The target is L-rhamnose mutarotase from an Acidobacteriota bacterium.

Target sequence: MRQAFILTIRPGMEERYRETHRAVWPELIVEASRAGIRNHSSFVNGRTVFVYVEADNIDEANEKLMQVPIKLRWNKFMEDILEPGSTPLEEVFHMD

Starting minibinder sequence: MTSKEKIIKVALMIMELLDIEDYDTKEESKSVFKKMKRIMKKNGLSKKEQREVLRRLGFDPIN

Backbone model:
């Protein structure tokens, strides 16, 4: 299962977003993998972030992550960097 | 109350919960998650509406 969405970086936080994502907390990466997240990529243009992620069940993976302290801390950490919320994207083409 | 108004109301309630609660341990984080689910259920949110609340709060994988 594939999912993509858009995040918006707060004005002036573009470099801060890049910095934090060059060194995503190792424990967060471990917990995301344990929750079933695979092939997670983030692409940035200006204040727009395009995120791509794969999992067998995205909703279940997110629910597992919401129960882990490091993810809740990451979300708190990102509050000053990202505008709230995301915009889901529709997949209109796929090739293996 | 419209679906959108319920979603916004519940998102605000959960934001307040997250500002007050401790989630330093796995047990605390699980407790917070149960409280979030209880709030959404008590306000009659469908699964689709619950996903929208979580999306508004930034509960995507690694954001």
């Amino acid at each position: 299962m594939r999912q993509a969405f858009i995040l918006t970086i707060r004005p002036g936080m573009e470099e801060r977003y890049r910095e934090t994502h060059r060194a995503v907390w190792p424990e967060l990466i471990v917990e995301a993998s344990r929750a079933g997240i695979r092939n997670h990529s983030s692409f940035v243009n200006g204040r727009t972030v395009f995120v791509y992620v794969e999992a067998d069940n995205i909703d279940e993976a997110n629910e597992k992550l919401m129960q882990v302290p490091i993810k809740l801390r990451w979300n708190k950490f990102m509050e000053d960097i990202l505008e709230p919320g995301s915009t889901p994207l529709e997949e209109v083409f796929h090739m293996d | 109350m419209t679906s959108k108004e319920k979603i916004i109301k519940v998102a605000l309630m959960i934001m307040e919960l997250l500002d007050i609660e401790d989630y330093d341990t796995k047990e605390e984080s699980k407790s917070v998650f149960k409280k979030m689910k209880r709030i959404m259920k008590k306000n009659g949110l469908s699964k689709k509406e619950q996903r929208e609340v979580l999306r508004r709060l930034g509960f995507d994988p690694i954001n």

Nothing here was measured: the structures and the effects on binding are all computed predictions.

## Candidate 1

S29A is predicted to boost binding and gives the new working design. In the binder's second helix, alanine rests against target Gln67, Val68 and Pro69, as serine did. A small nonpolar group probably suits this patch better than a hydroxyl with no partner on the target.

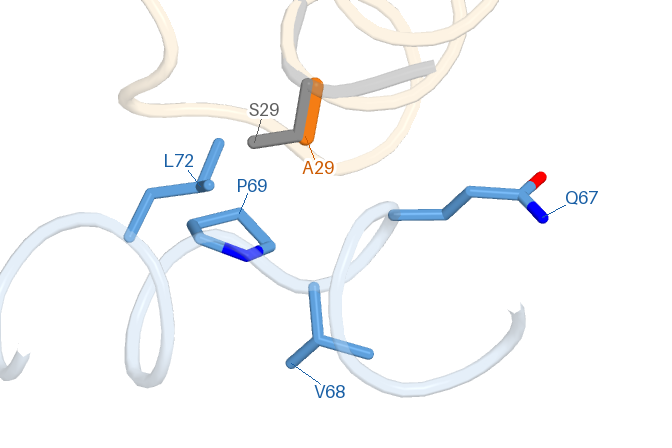
S29A beside target Gln67, Val68 and Pro69, with the old side chain gray, the new one orange and target residues blue. In every panel, a dashed line is a polar contact in that particular model; the text goes by what most predictions agree on, which may be fewer bonds.

## Candidate 2

Y23K/F33M/R56M/D60G is expected to hurt binding badly and is dropped. Beforehand, binder Tyr23 touches target Leu72, Phe33 lies on the target helix around Met66, Arg56 makes a backbone hydrogen bond to target Gly85, and Asp60 bonds to target Lys71 and Ser86. The altered binder cannot be placed reliably, so the cause is unresolved.

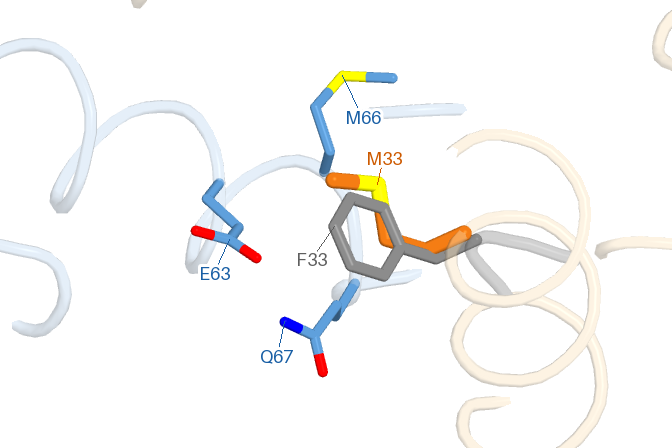
F33M with target Glu63, Met66 and Gln67.

## Candidate 3

R51Q/I62K is computed to be strongly unfavorable and is not kept. In the binder's C-terminal tail, Ile62 sits among target Val24, Leu28, Ala32, His40 and Trp74. Lysine keeps His40 but trades the others for Phe5 and Val51, and the binder shifts. A charge may fit poorly in the largely hydrophobic pocket, though Gln51 in the binder's third helix, now against target Asp59, could also contribute.

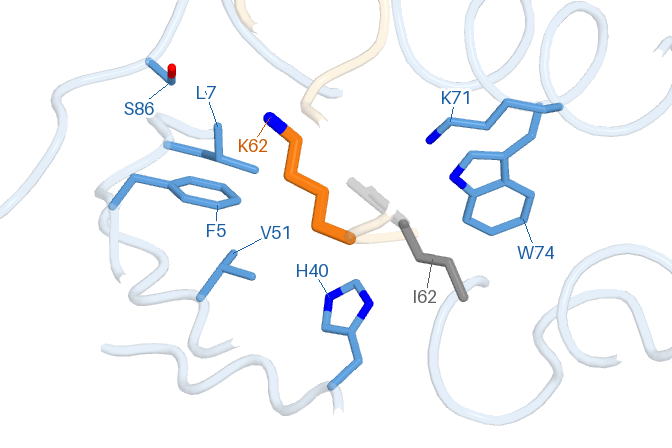
I62K with target Phe5, His40, Val51 and Trp74.

## Candidate 4

F33Y leaves predicted binding about the same, so the working design keeps Phe33. From the second helix, either ring lies against target Glu63, Met66 and Gln67. Tyrosine adds a hydrogen bond to Glu63, which may only repay the cost of displacing water.

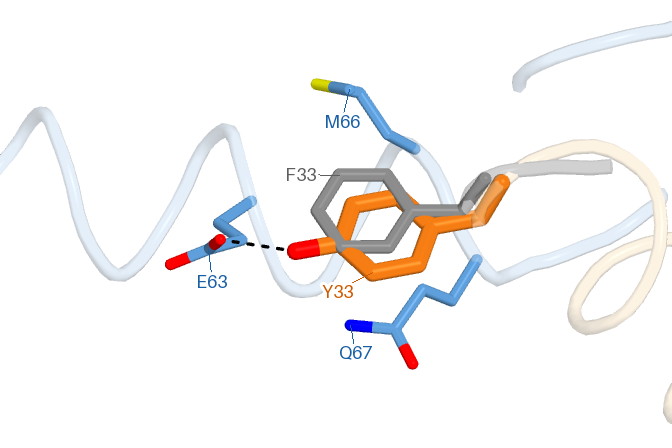
F33Y beside target Glu63, Met66 and Gln67.

## Candidate 5

At the binder's last residue, N63H is predicted to diminish binding and is set aside. Histidine gains contact with target Leu7 and Met78 but loses asparagine's backbone hydrogen bond to target Tyr17. Nearby, binder Asp60 loses its hold on target Phe5 and Lys71, suggesting that the new packing unsettles the rest of the tail.

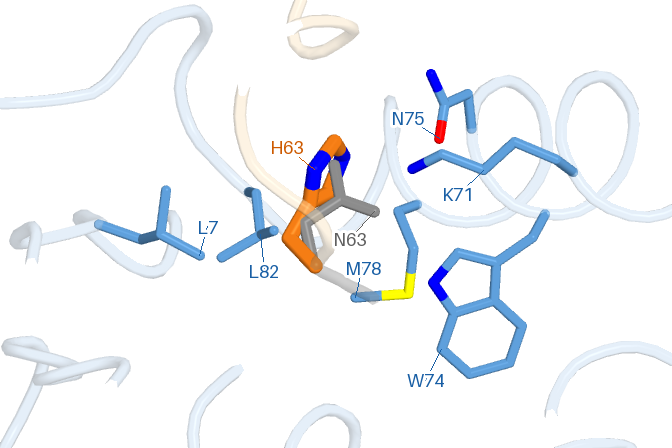
N63H among target Leu7, Trp74, Met78 and Leu82.

## Candidate 6

R55Y/I62L is expected to hurt, and the working design stands. Like arginine, binder Tyr55 contacts target Ser86 and Pro88, and it adds a hydrogen bond to target Gln3. Binder Leu62 loses target Val24, Trp74 and the backbone bond to His40. Leucine's different branching may fill the pocket less well, but neither replacement is tested alone.

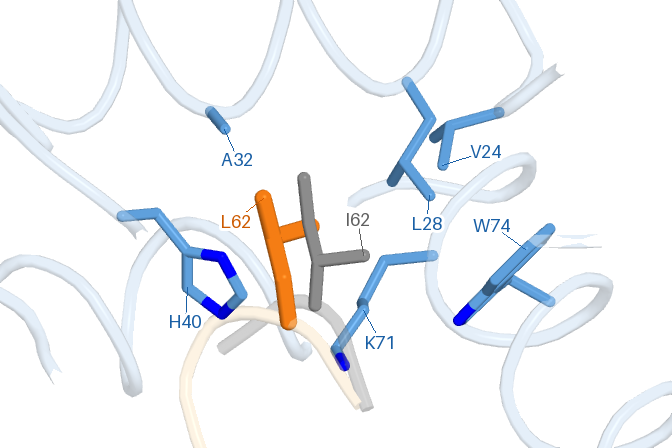
I62L with target Val24, Leu28, Ala32, His40 and Trp74.

## Candidate 7

K26Q/A29M/P61R/I62L is predicted to diminish binding sharply and is discarded. Binder Gln26 has no stable partner, and Met29 exchanges target Val68 for Leu72. Arginine at 61 gives up proline's contacts with target Ile37, Val53 and Asn62 and reaches toward Leu7, Gly85 and Ser86. Binder Leu62 again misses target Val24 and Trp74. The penalty may come from the helix, the tail or both.

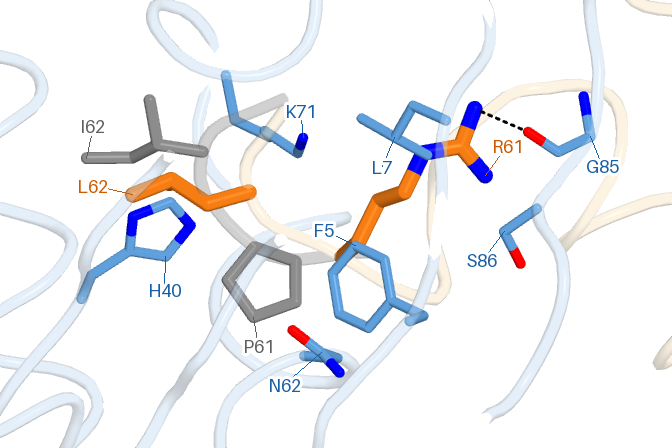
I62L and P61R with target Phe5, His40, Lys71 and Gly85.

## Candidate 8

D19E, in the first helix, is computed to be roughly neutral and is not adopted. Both acids form a salt bridge with target Lys76. The longer glutamate also comes near the like charge of target Glu79, so its extra reach appears to offer nothing.

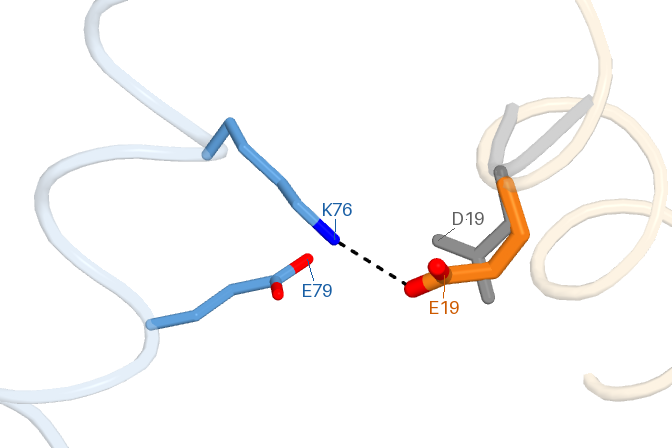
D19E near target Lys76 and Glu79.

## Candidate 9

F33R/R55L is expected to hurt considerably and goes no further. Binder Arg33 forms a salt bridge with target Glu63 and still touches Met66 and Gln67, but lacks the aromatic ring. Binder Leu55 stays on target Pro88 and bonds to Ser86 through its backbone, without arginine's packing there. The new charge pair apparently cannot make up for what the old side chains supplied.

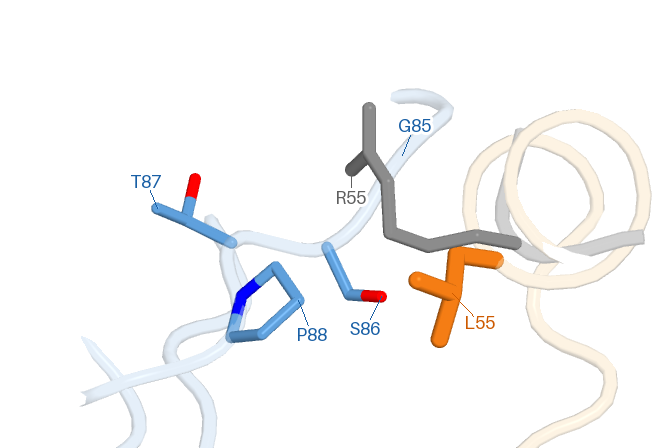
R55L beside target Gly85, Ser86, Thr87 and Pro88.

## Candidate 10

A29R is computed to be highly unfavorable, so alanine stays. With arginine, the binder has no dependable placement from which to read contacts. Alanine's close fit against target Gln67, Val68 and Pro69 suggests little room for a long, charged side chain.

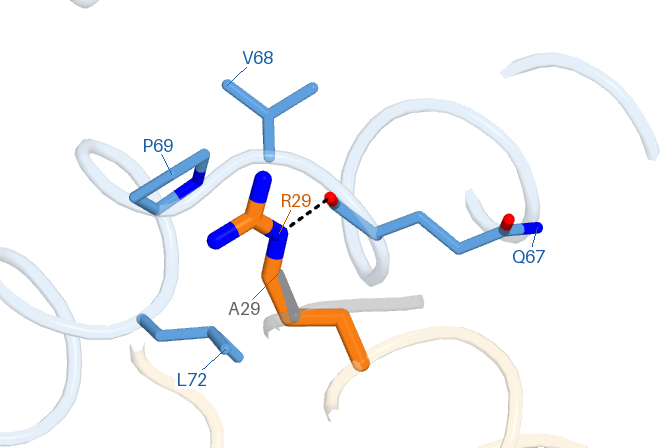
A29R with target Gln67, Val68, Pro69 and Leu72.

## Candidate 11

D24F/A29M/K30Q/P61D is predicted to diminish binding greatly and is dropped. In the working design, Asp24 and Lys30 only graze the target, while Ala29 and Pro61 sit firmly against it. The new complex is too uncertain to interpret. Crowding at 29 and an acid near target Phe5, Ile37 and Val53 are plausible causes.

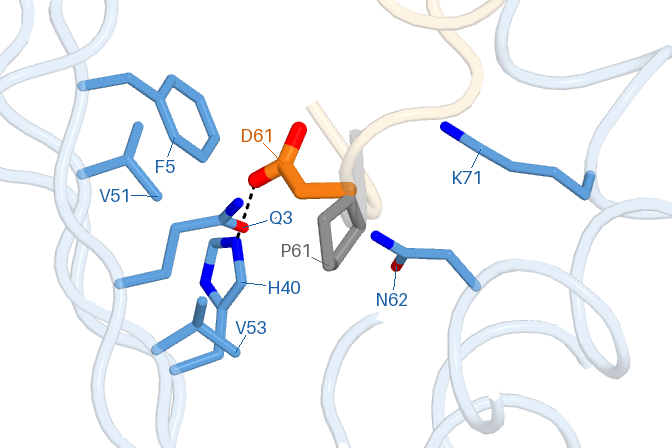
P61D with target Phe5, His40, Val53 and Lys71.

## Candidate 12

M36L/R56Q/L57Q/P61F is computed to be unfavorable, leaving the working design unchanged. Binder Leu36 settles on target Met66, the Gln57 backbone bonds to target Asn75, and Phe61 spreads over the target strands around Phe5 and Val51. However, backbone hydrogen bonds from binder position 56 to target Gly85 and from Asp60 to target Lys71 disappear. These losses may outweigh the added packing.

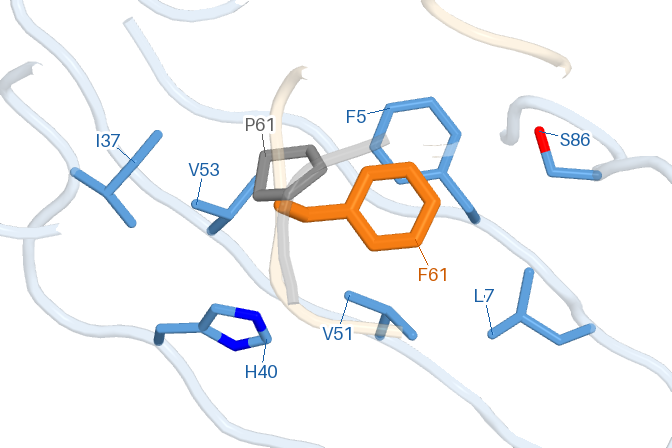
P61F among target Phe5, Leu7, His40, Val51 and Val53.

## Candidate 13

F33Y/P61G is expected to help, and both replacements enter the working design. Binder Tyr33 again bonds to target Glu63. Gly61 sheds proline's packing but keeps the backbone hydrogen bond to target Lys71 and adds one to target Asn62. Lys71 also gains a bond to binder Gly58 while losing one to Asp60. Since F33Y alone was neutral, the gain points to P61G, perhaps in concert with tyrosine. Glycine's flexibility and free backbone NH may let the tail settle better.

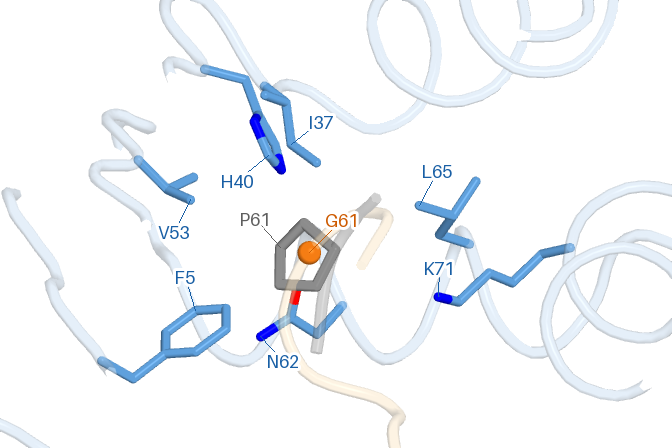
P61G with target Phe5, Ile37, Asn62 and Lys71.

## Candidate 14

Y23W/R55H/R56Q/D60E is predicted to diminish binding severely and is not carried forward. Binder Trp23 adds contact with target Arg73, and Glu60 keeps aspartate's partners. His55 no longer packs against target Ser86, Gln56 again lacks the backbone bond to target Gly85, and binder Lys37 loses its salt bridge to target Glu63. A looser third helix could be part of the cause.

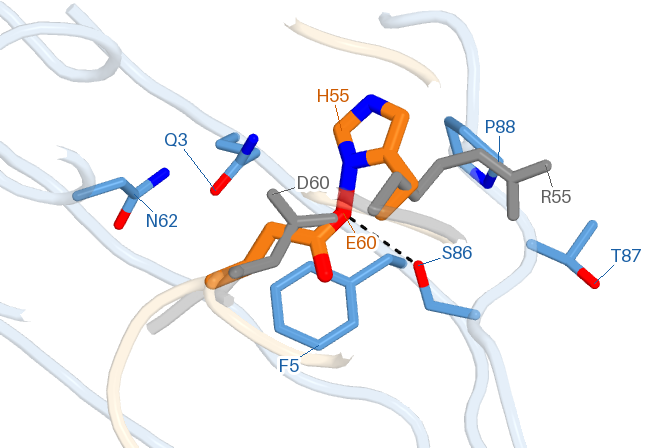
D60E and R55H with target Phe5, Ser86 and Pro88.

## Candidate 15

Y23D, in the loop after the first helix, is expected to hurt, so Tyr23 remains. Aspartate still touches target Leu72 and forms a salt bridge with target Lys76, but binder Asp19 loses its own bridge to that lysine. The binder seems to surrender an aromatic ring merely to move a charge pair.

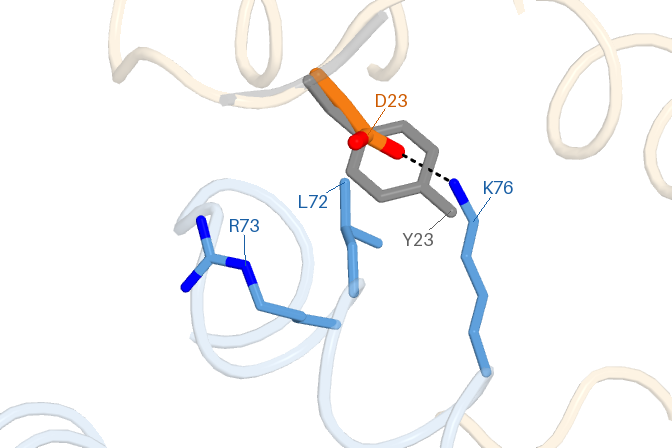
Y23D near target Leu72, Arg73 and Lys76.

## Candidate 16

I20E/K26R/K30F/N63Y is predicted to boost binding and becomes the working design. Binder position 20 has no lasting target contact before or after. Where the lysines only brushed the surface, Arg26 rests on target Pro69 and pairs with target Glu31, despite nearby Arg34, while Phe30 lies on target Gln67.

Binder Tyr63 loses asparagine's bond to target Trp74 but extends its packing from Leu82 to Phe5, Leu7, Gly85 and Ser86, with backbone bonds to Tyr17 and His21. Histidine here lacked the Tyr17 bond, so a ring may pay only when the backbone is also held. No single replacement can be credited.

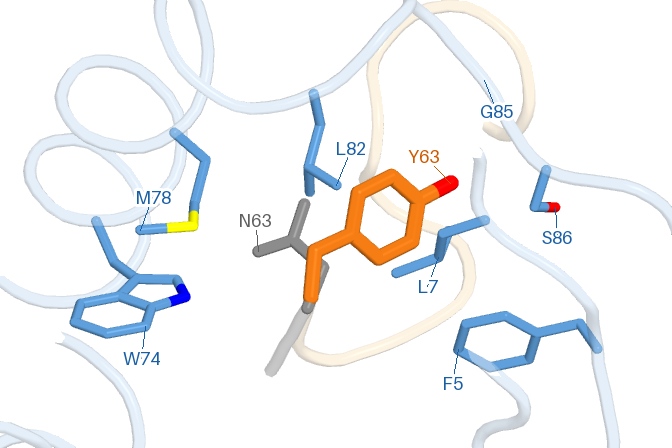
N63Y among target Phe5, Leu7, Leu82, Gly85 and Ser86.

## The resulting design

Candidate 16 is the best overall and is predicted to bind far better than the start. It carries I20E/K26R/S29A/K30F/F33Y/P61G/N63Y.

Final sequence: MTSKEKIIKVALMIMELLDEEDYDTREEAFSVYKKMKRIMKKNGLSKKEQREVLRRLGFDGIY

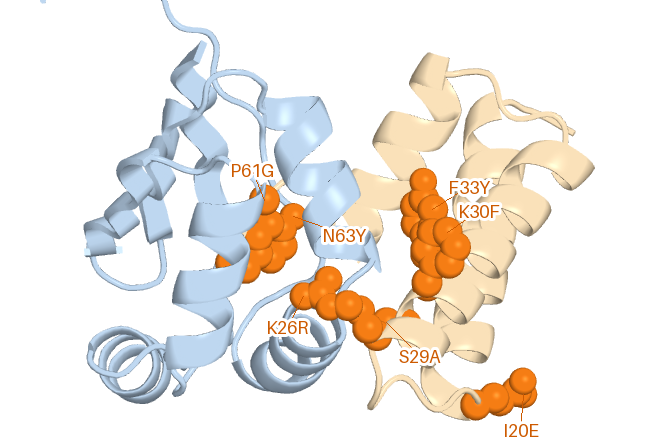
The final complex, with the target pale blue, the binder pale orange and side chains that differ from the start as orange spheres.

## What this target wants

Along the binder's second helix, the predictions favor a small nonpolar residue at 29, against target Val68 and Pro69, and phenylalanine or tyrosine at 33, over target Met66. Nearby, they prefer tyrosine to aspartate at 23 and accept either acid at 19 opposite target Lys76.

In the tail, they favor glycine at 61, isoleucine at 62 and a backbone able to hydrogen-bond to target Tyr17, His21, His40 and Lys71. Binder Tyr63, Arg26 and Phe30 are supported only as a group, together with Glu20. Binder Arg55, Arg56 and Asp60, which hold the target loop around Ser86, look worth keeping, although they, like Ile62, were only replaced in combinations.

The predictions argue against long side chains at 29, histidine at 63 and, less certainly, bulk or charge at 61 and lysine or leucine at 62. A new salt bridge or extra packing is not enough by itself, and needs weighing against the contacts it displaces.